Biochemist: The starting design is a 69-residue minibinder against the ATP-binding domain of the human DNA/RNA helicase DHX36.

The target sequence is: VNLIDNHQVTVISGETGCGKTTQVTQFILDNYIERGKGSACRIVCTQPRRISAISVAERVAAERAESCGSGNSTGYQIRLQSRLPRKQGSILYCTTGIILQWLQSDPYLSSVSHIVLDEIHERNLQSDVLMTVVKDLLNFRSDLKVILMSATLNAEKFSEYFGNCPMIHIP

The binder starts as: SRRERKARRYERELPIALRDFRDYKRAVEALRRAKAAGSGDVDELQRAVQRARARLLQAMFNLEDVANQ

This is the structural model for those sequences.
């Protein structure tokens, strides 16, 4: 968490199934809540696939002993289907396309404190566009934090892209 | 056929998105260079970036719409 607080961009690497998708978002949120800053925390985590966004959100909600959505801490949004969390002190799992859609009406993502780009090693046009736009946003939002989560083999390339930001490996 | 119409839409929308992505990247680079040099019309270049981003995002939305139908 200290690296995430001290750097605008952090790369986290780890093998699939290591728990980074479920735990990193919770770690950030819980840290803000413990510091009394929960209302300043809005985490959005992108997933490459609709089913992943749903399943991770449901798993995280269960780990927190809550229902997914319903104004609780964790929810999801995909095209045409959502279970939205509360607006503040929350984690939203969504597909890449949802964030791109938000940027049309909120070009600076003003309501978001942390963007977590999960599975960025799965390169496609949507993810490339999102990474490029997010990098540009960092010039306008000094308070925005970006977390990149990737399989180990790609982490250095993403660190270089964001100016050699810190990397963390989860075994 | 529906598959054929979807394929034709995708073939039309993809080049638009790729072009708009290139244009966006070029606009951002032009702004970066102007800021680094401390000269040039930074305000106009910033507006150009905003316009290029808007076109790109609309093109990405149109392309995603095809993929989800």
């Amino acid at each position: 968490v200290n690296l995430i607080d001290n750097h605008q961009v952090t790369v986290i690497s780890g093998e699939t199934g290591c728990g980074k998708t479920t735990q990193v978002t919770q770690f950030i949120l819980d840290n803000y809540i413990e510091r009394g800053k929960g209302s300043a925390c809005r985490i959005v985590c992108t997933q490459p696939r609709r089913i992943s966004a749903i399943s991770v959100a449901e798993r995280v909600a269960a780990e927190r002993a809550e229902s997914c959505g319903s104004g609780n801490s964790t929810g999801y949004q995909i095209r045409l289907q959502s279970r939205l969390p509360r607006k503040q002190g929350s984690i939203l799992y969504c597909t890449t396309g949802i964030i791109l859609q938000w940027l049309q009406s909120d070009p600076y993502l003003s309501s978001v404190s942390h963007i977590v780009l999960d599975e960025i090693h799965e390169r496609n046009l949507q993810s490339d566009v999102l990474m490029t736009v997010v990098k540009d946003l960092l010039n306008f939002r000094s308070d925005l934090k970006v977390i990149l989560m990737s399989a180990t083999l790609n982490a250095e390339k993403f660190s270089e892209y964001f100016g050699n930001c810190p990397m963390i490996h989860i075994p | 056929s529906r598959r054929e119409r979807k394929a034709r839409r995708y073939e039309r929308e993809l080049p638009i998105a790729l072009r708009d992505f290139r244009d966006y990247k070029r606009a951002v680079e032009a702004l970066r260079r102007a800021k680094a040099a401390g000269s040039g019309d930074v305000d106009e270049l910033q507006r150009a970036v905003q316009r290029a981003r808007a076109r790109l995002l609309q093109a990405m939305f149109n392309l995603e719409d095809v993929a989800n139908q």

How does it sit?

Structural biologist: The structures and outcomes here are computed rather than measured, with each effect drawn from a comparison of predicted interfaces. The binder presents two helices to a largely helical patch. From the first, Leu18, Phe21 and Tyr24 cover target Leu125, Asp128, Val129, Thr132 and Val133. Target Asp136 takes a hydrogen bond from Tyr24 and lies against Val28.

From the second helix, Leu56, Leu57 and Met60 meet target Leu100, Leu103, Leu125 and Val129. Around this hydrophobic centre, binder Gln46 rests on Phe140, Gln50 and Gln58 hydrogen-bond to Tyr108 and Gln104 respectively, and Asp65 forms a salt bridge with Arg79. This design is the incumbent until a mutant beats it.

Biochemist: What does Phe21Gln/Leu57Ile do to the binder?

Structural biologist: It is predicted to bind worse. Phe21 spans target Leu125, Asp128, Val129 and Thr132, while Leu57 fits against Leu100, Leu103 and Gln104. The mutant has no reliable placement. Trading an aromatic ring for a polar amide plausibly costs hydrophobic burial, and isoleucine branches closer to the backbone than leucine, but the two effects cannot be separated.

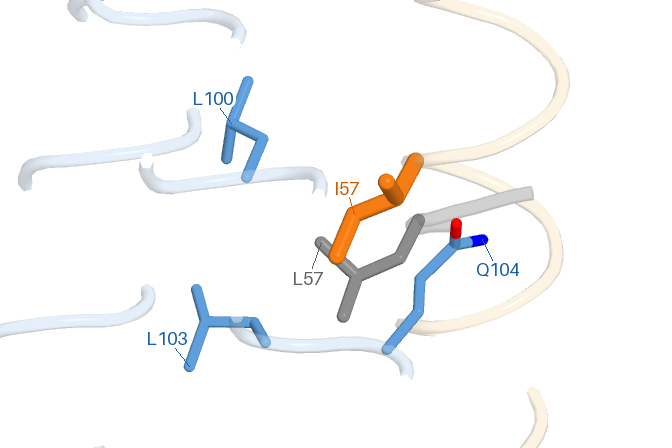
Leu57Ile is shown with the old side chain in gray, the new one in orange, and target Leu100, Leu103 and Gln104 in blue. Throughout, dashed lines are the polar contacts of just the one model drawn; the discussion ignores those that don't recur across predictions.

Biochemist: And Val28Ile/Arg53Gln?

Structural biologist: That pair is predicted to be damaging. In the incumbent, Val28 contacts target Asp136, and Arg53 grazes Pro107 and Val133. Isoleucine adds a carbon, while glutamine gives up reach and positive charge. With the new pose uncertain, the contacts cannot say which matters.

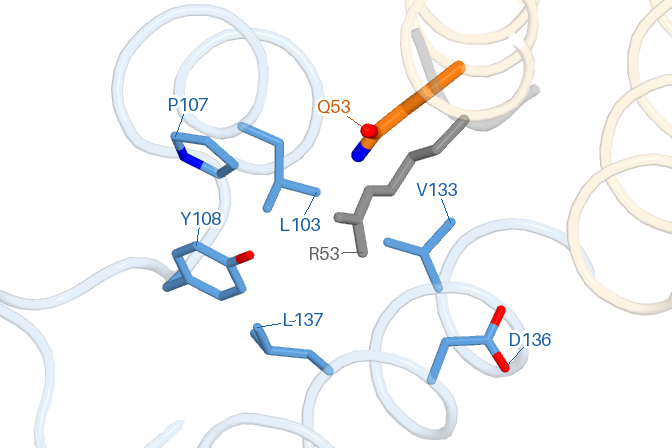
Arg53Gln is shown near target Pro107, Tyr108, Val133 and Asp136.

Biochemist: What about Gln58Glu/Met60Phe/Asn68Glu?

Structural biologist: Predicted binding is worse, and the mutant's position is unclear. Flexible Met60 nestles among target Leu100, Leu125, Gln126 and Val129, where a rigid ring may fit poorly. The glutamates could also contribute, since they add charge where Gln58 bonds to target Gln104 and where Asn68 brushes Arg79.

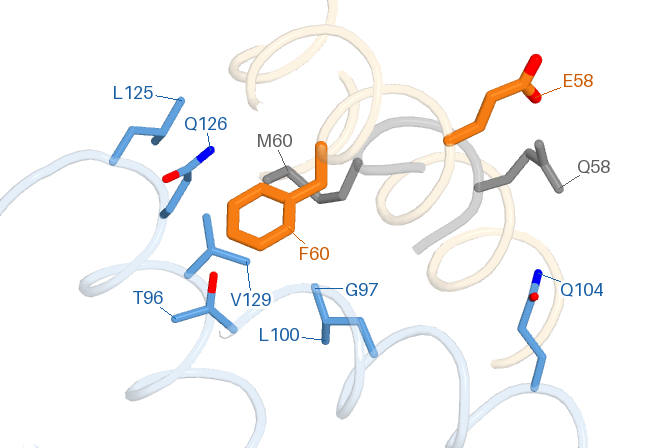
Met60Phe and Gln58Glu are shown with target Leu100, Gln104, Leu125, Gln126 and Val129.

Biochemist: How does Val28Arg/Phe61Ser fare?

Structural biologist: It is predicted to be tolerated, without displacing the incumbent. Arg28 keeps valine's contact with target Asp136, adds a salt bridge to it and reaches Thr132, but its proximity to positively charged Lys135 may offset that. Binder position 61 stays marginal, near target Gln101 before and Gln104 after. Elsewhere, binder Arg53 settles against Val133 and Glu64 pairs with Arg79, with no net gain.

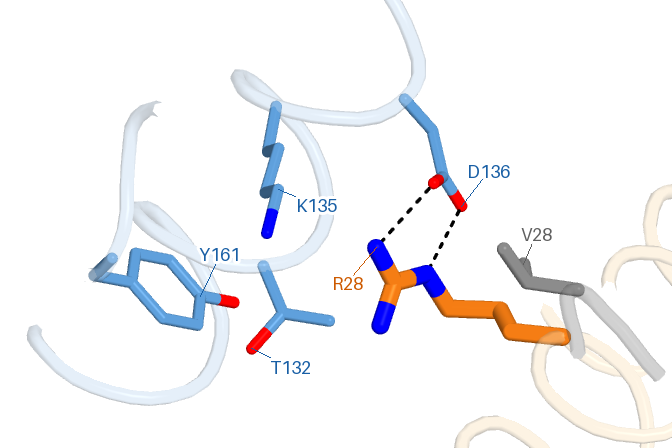
Val28Arg is shown with target Thr132, Lys135, Asp136 and Tyr161.

Biochemist: What happens with Tyr24Leu/Gln58Tyr/Asn68Gln?

Structural biologist: It is predicted to bind about as well, so the incumbent stays. Leucine lacks the hydroxyl that Tyr24 offers target Asp136, tyrosine replaces the amide bonded to Gln104, and glutamine lengthens the side chain near Arg79. The mutant cannot be placed with confidence, so this is weak evidence that those hydrogen bonds are dispensable.

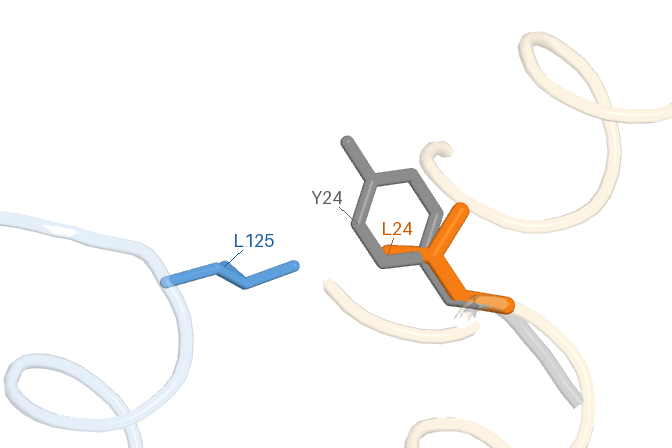
Tyr24Leu is shown near target Leu125, with the old binder overlaid on the new pose.

Biochemist: And Met60Val/Asn68Gln?

Structural biologist: These substitutions are predicted to be damaging. Valine is shorter than methionine and less suited to a helix, so it may underfill the space between target Leu100, Leu125 and Val129. That is an inference, since no dependable pose emerges and binder position 68, beside target Arg79, changes too.

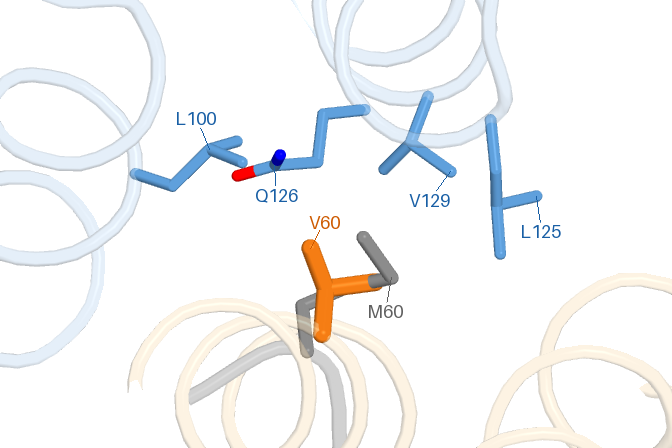
Met60Val is shown among target Leu100, Leu125, Gln126 and Val129.

Biochemist: What of Gln46Val/Phe61Arg?

Structural biologist: It is predicted to bind worse, though with some doubt. Valine may fall short of target Phe140, which Gln46 reaches, and arginine puts a charge where Phe61 skims target Gln101. The pose is too uncertain to support either explanation.

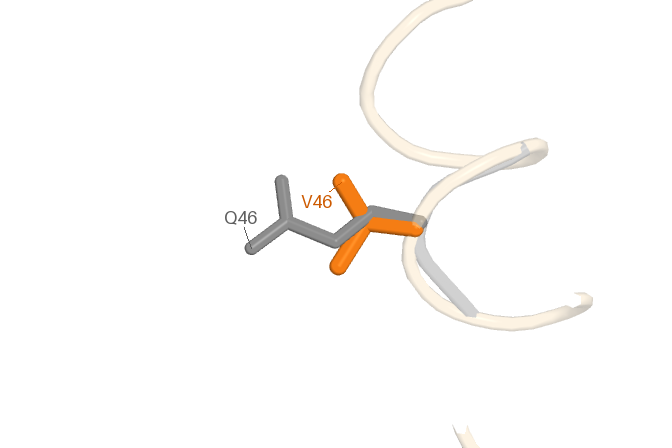
Gln46Val is shown with the old binder overlaid on the new pose.

Biochemist: How about Gln46Glu/Glu64Asp/Asn68His?

Structural biologist: Predicted binding is essentially unchanged, and the mutant is not kept. Binder positions 64 and 68 go from glancing contacts to definite ones. Asp64 makes a salt bridge and a backbone hydrogen bond with target Arg79 and also bonds to Gln126, while His68 lies against Arg79 and hydrogen-bonds to it. However, Glu46 loses target Phe140 and Met60 loses Leu100, so gains and losses may cancel.

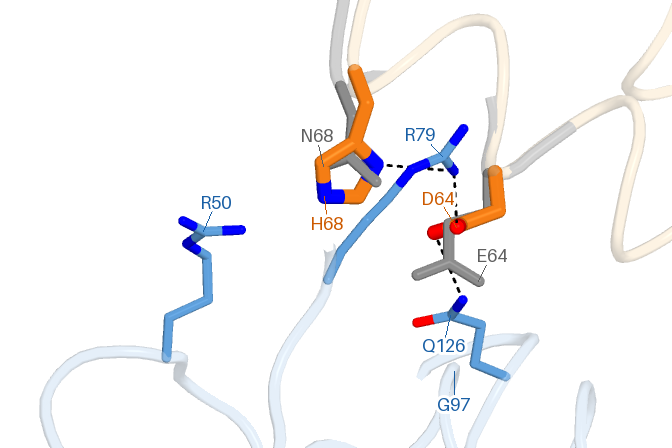
Glu64Asp and Asn68His are shown with target Arg50, Arg79, Gly97 and Gln126.

Biochemist: And Gln46Glu/Arg53Gln/Glu64Asp?

Structural biologist: The trio is predicted to be tolerated, leaving the incumbent in place, but the binder sits differently. Glu46 leaves target Phe140, Gln53 moves from the edge of Pro107 and Val133 to Leu125, and Asp64 trades the Arg79 region for a salt bridge with Lys135 and a hydrogen bond to Tyr161. That says little about these substitutions in the original pose.

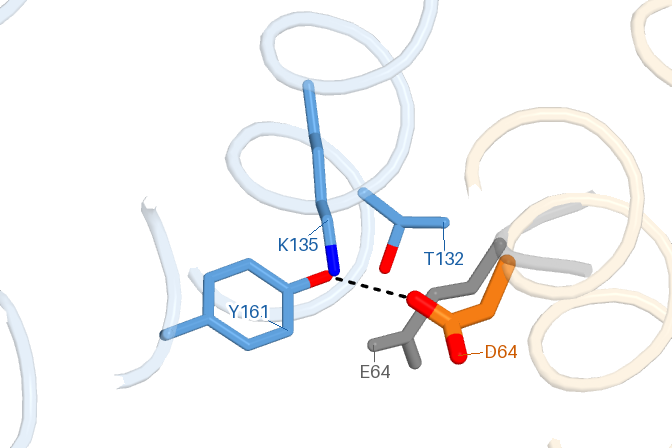
Glu64Asp is shown with target Thr132, Lys135 and Tyr161, with the old binder overlaid on the new pose.

Biochemist: What does Ala17Phe/Gln58Leu give?

Structural biologist: No appreciable change in predicted binding, so neither is carried forward. Phenylalanine adds bulk where Ala17 just reaches target Leu125, and leucine cannot make Gln58's hydrogen bond to Gln104. Without a trustworthy pose, any trade between them is speculative.

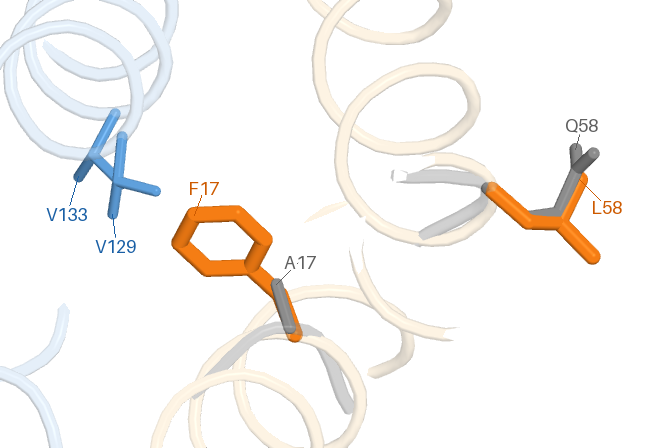
Ala17Phe and Gln58Leu are shown with target Val129 and Val133, with the old binder overlaid on the new pose.

Biochemist: What about Val28Ile/Gln50Met?

Structural biologist: It is predicted to bind far better and becomes the incumbent. Ile28 lies against target Asp136 as valine does, while Met50 gives up the hydrogen bond to Tyr108 and only brushes that residue and Pro107. Binder Tyr24 also loses its bond to Asp136. The new contacts come from binder Arg53, which now rests on target Pro107 and Val133 and hydrogen-bonds to the Pro107 backbone.

Better seating of that arginine may explain the gain, and would fit the poor showing of Val28Ile alongside Arg53Gln. Still, neither substitution can be credited alone.

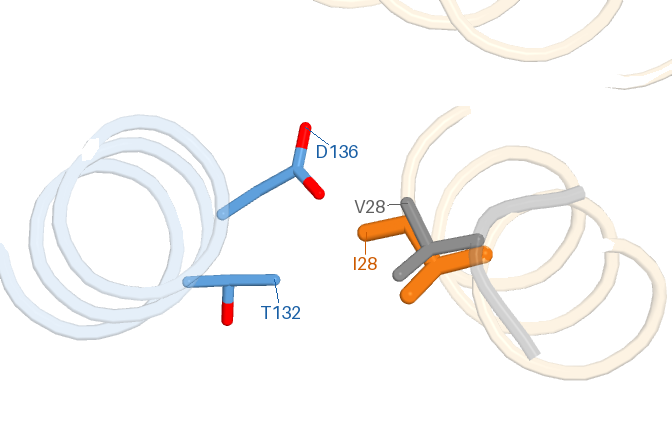
Val28Ile is shown with target Thr132 and Asp136.

Biochemist: On that background, what does Phe61Ser/Asn68His do?

Structural biologist: The pair is predicted to be advantageous, and both are kept. Ser61 grazes target Gln104 and His68 leans on Arg79, just as the residues they replace do in the incumbent, so the contacts do not explain the gain. Each also appears in an earlier neutral mutant, which suggests that context matters.

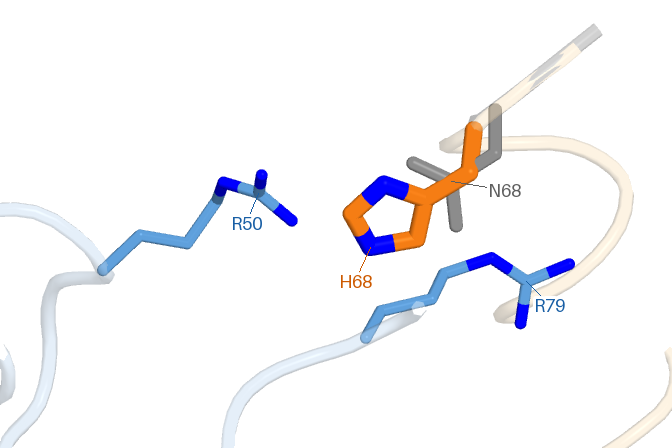
Asn68His is shown with target Arg50 and Arg79.

Biochemist: And Pro15Ser/Ala48Asn/Gln69Met?

Structural biologist: This mutant is predicted to bind better and takes over as incumbent. None of these positions holds a steady contact with the target before or after, although binder Glu64 now lies against Arg79. Replacing a proline restores a backbone NH and may regularise the first helix, but its share of the effect is unknown.

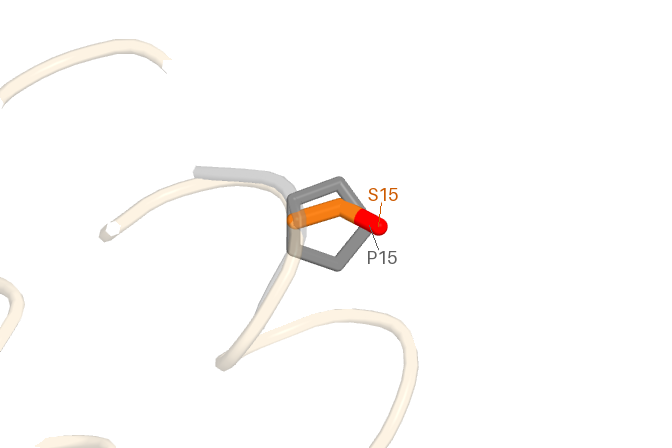
Pro15Ser is shown with no target residue close enough to draw.

Biochemist: How does Arg12Tyr/Asn62Arg/Glu64Asp compare?

Structural biologist: It is predicted to bind about equally and is not adopted. Binder positions 12 and 62 remain off the interface, and Asp64 turns a packing contact with target Arg79 into a salt bridge. Binder Arg53 gains a salt bridge with Asp136 but no longer rests on Pro107. Exposed ion pairs compete with water, which may be why they add little.

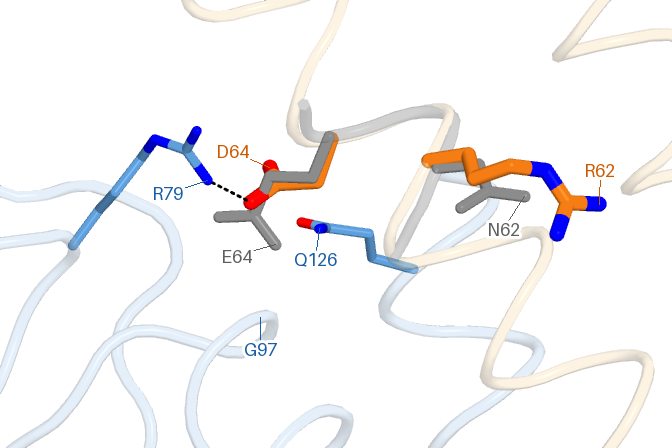
Glu64Asp and Asn62Arg are shown with target Arg79, Gly97 and Gln126.

Biochemist: What happens with Arg53Val/Leu56Val/Leu57Asn?

Structural biologist: It is predicted to be severely damaging, and the pose changes. Val53 loses arginine's hold on target Pro107 and Val133, and Val56 meets Leu125 instead of Val129. Asn57 leaves the Leu100, Leu103 and Gln104 patch for a faint contact with Leu125. Shrinking these side chains together, and making a central one polar, probably removes much of the second helix's grip.

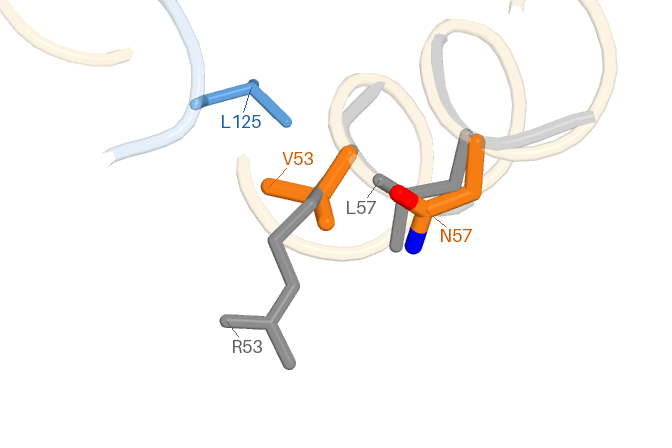
Arg53Val and Leu57Asn are shown near target Leu125, with the old binder overlaid on the new pose.

Biochemist: And Asp23Asn/Arg53Gln?

Structural biologist: Slightly worse binding is predicted, so the incumbent stands. Binder position 23 has no stable target contact either way. Gln53 only skims target Pro107 and Val133 and lacks the backbone hydrogen bond, while binder Glu64 slips off Arg79. Losing arginine's reach is the likelier cause, though it is not isolated.

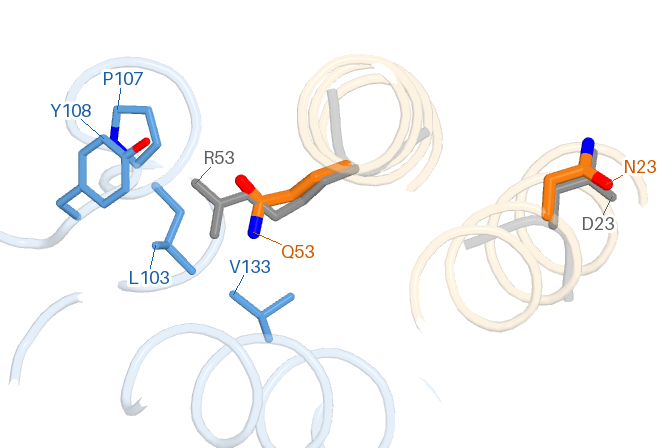
Arg53Gln and Asp23Asn are shown with target Leu103, Pro107, Tyr108 and Val133.

Biochemist: Which design comes out best overall?

Structural biologist: The one carrying Pro15Ser/Val28Ile/Ala48Asn/Gln50Met/Phe61Ser/Asn68His/Gln69Met. It is predicted to bind far better than the start, with moderate confidence in its modelled interface.

Its sequence is: SRRERKARRYERELSIALRDFRDYKRAIEALRRAKAAGSGDVDELQRNVMRARARLLQAMSNLEDVAHM

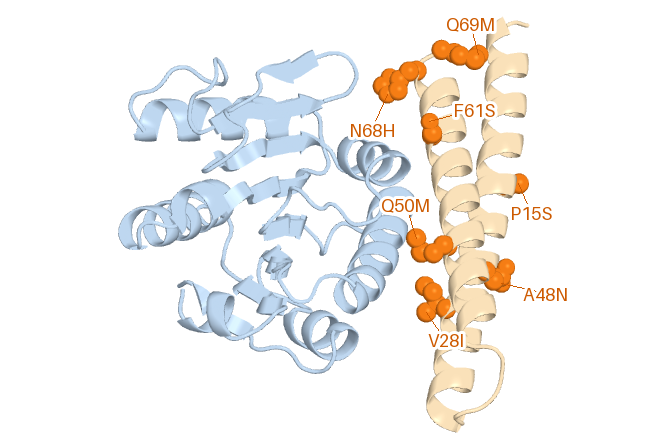
The final complex is shown with the target in pale blue, the binder in pale orange, and side chains that differ from the start as orange spheres.

Biochemist: So what does this target want from a binder?

Structural biologist: The predictions favor a hydrophobic centre, with aromatic Phe21 and Tyr24, leucines at 18, 56 and 57, and flexible Met60 covering target Leu100, Leu103, Leu125, Val129 and Val133. At one rim they favor a long hydrogen-bond donor, Arg53, reaching the target's Pro107 backbone, supported by Ile28 and Met50 together, with Gln46 against Phe140. At the other, binder Glu64, Asp65 and His68 surround target Arg79. Changes away from the interface can help too, as in the mutant that removes a helical proline.

They disfavor mutants that shorten the central side chains, make them polar or put a ring at position 60, and those adding salt bridges at the rim merely break even. Because every mutant combines substitutions, each preference for a single position remains an inference.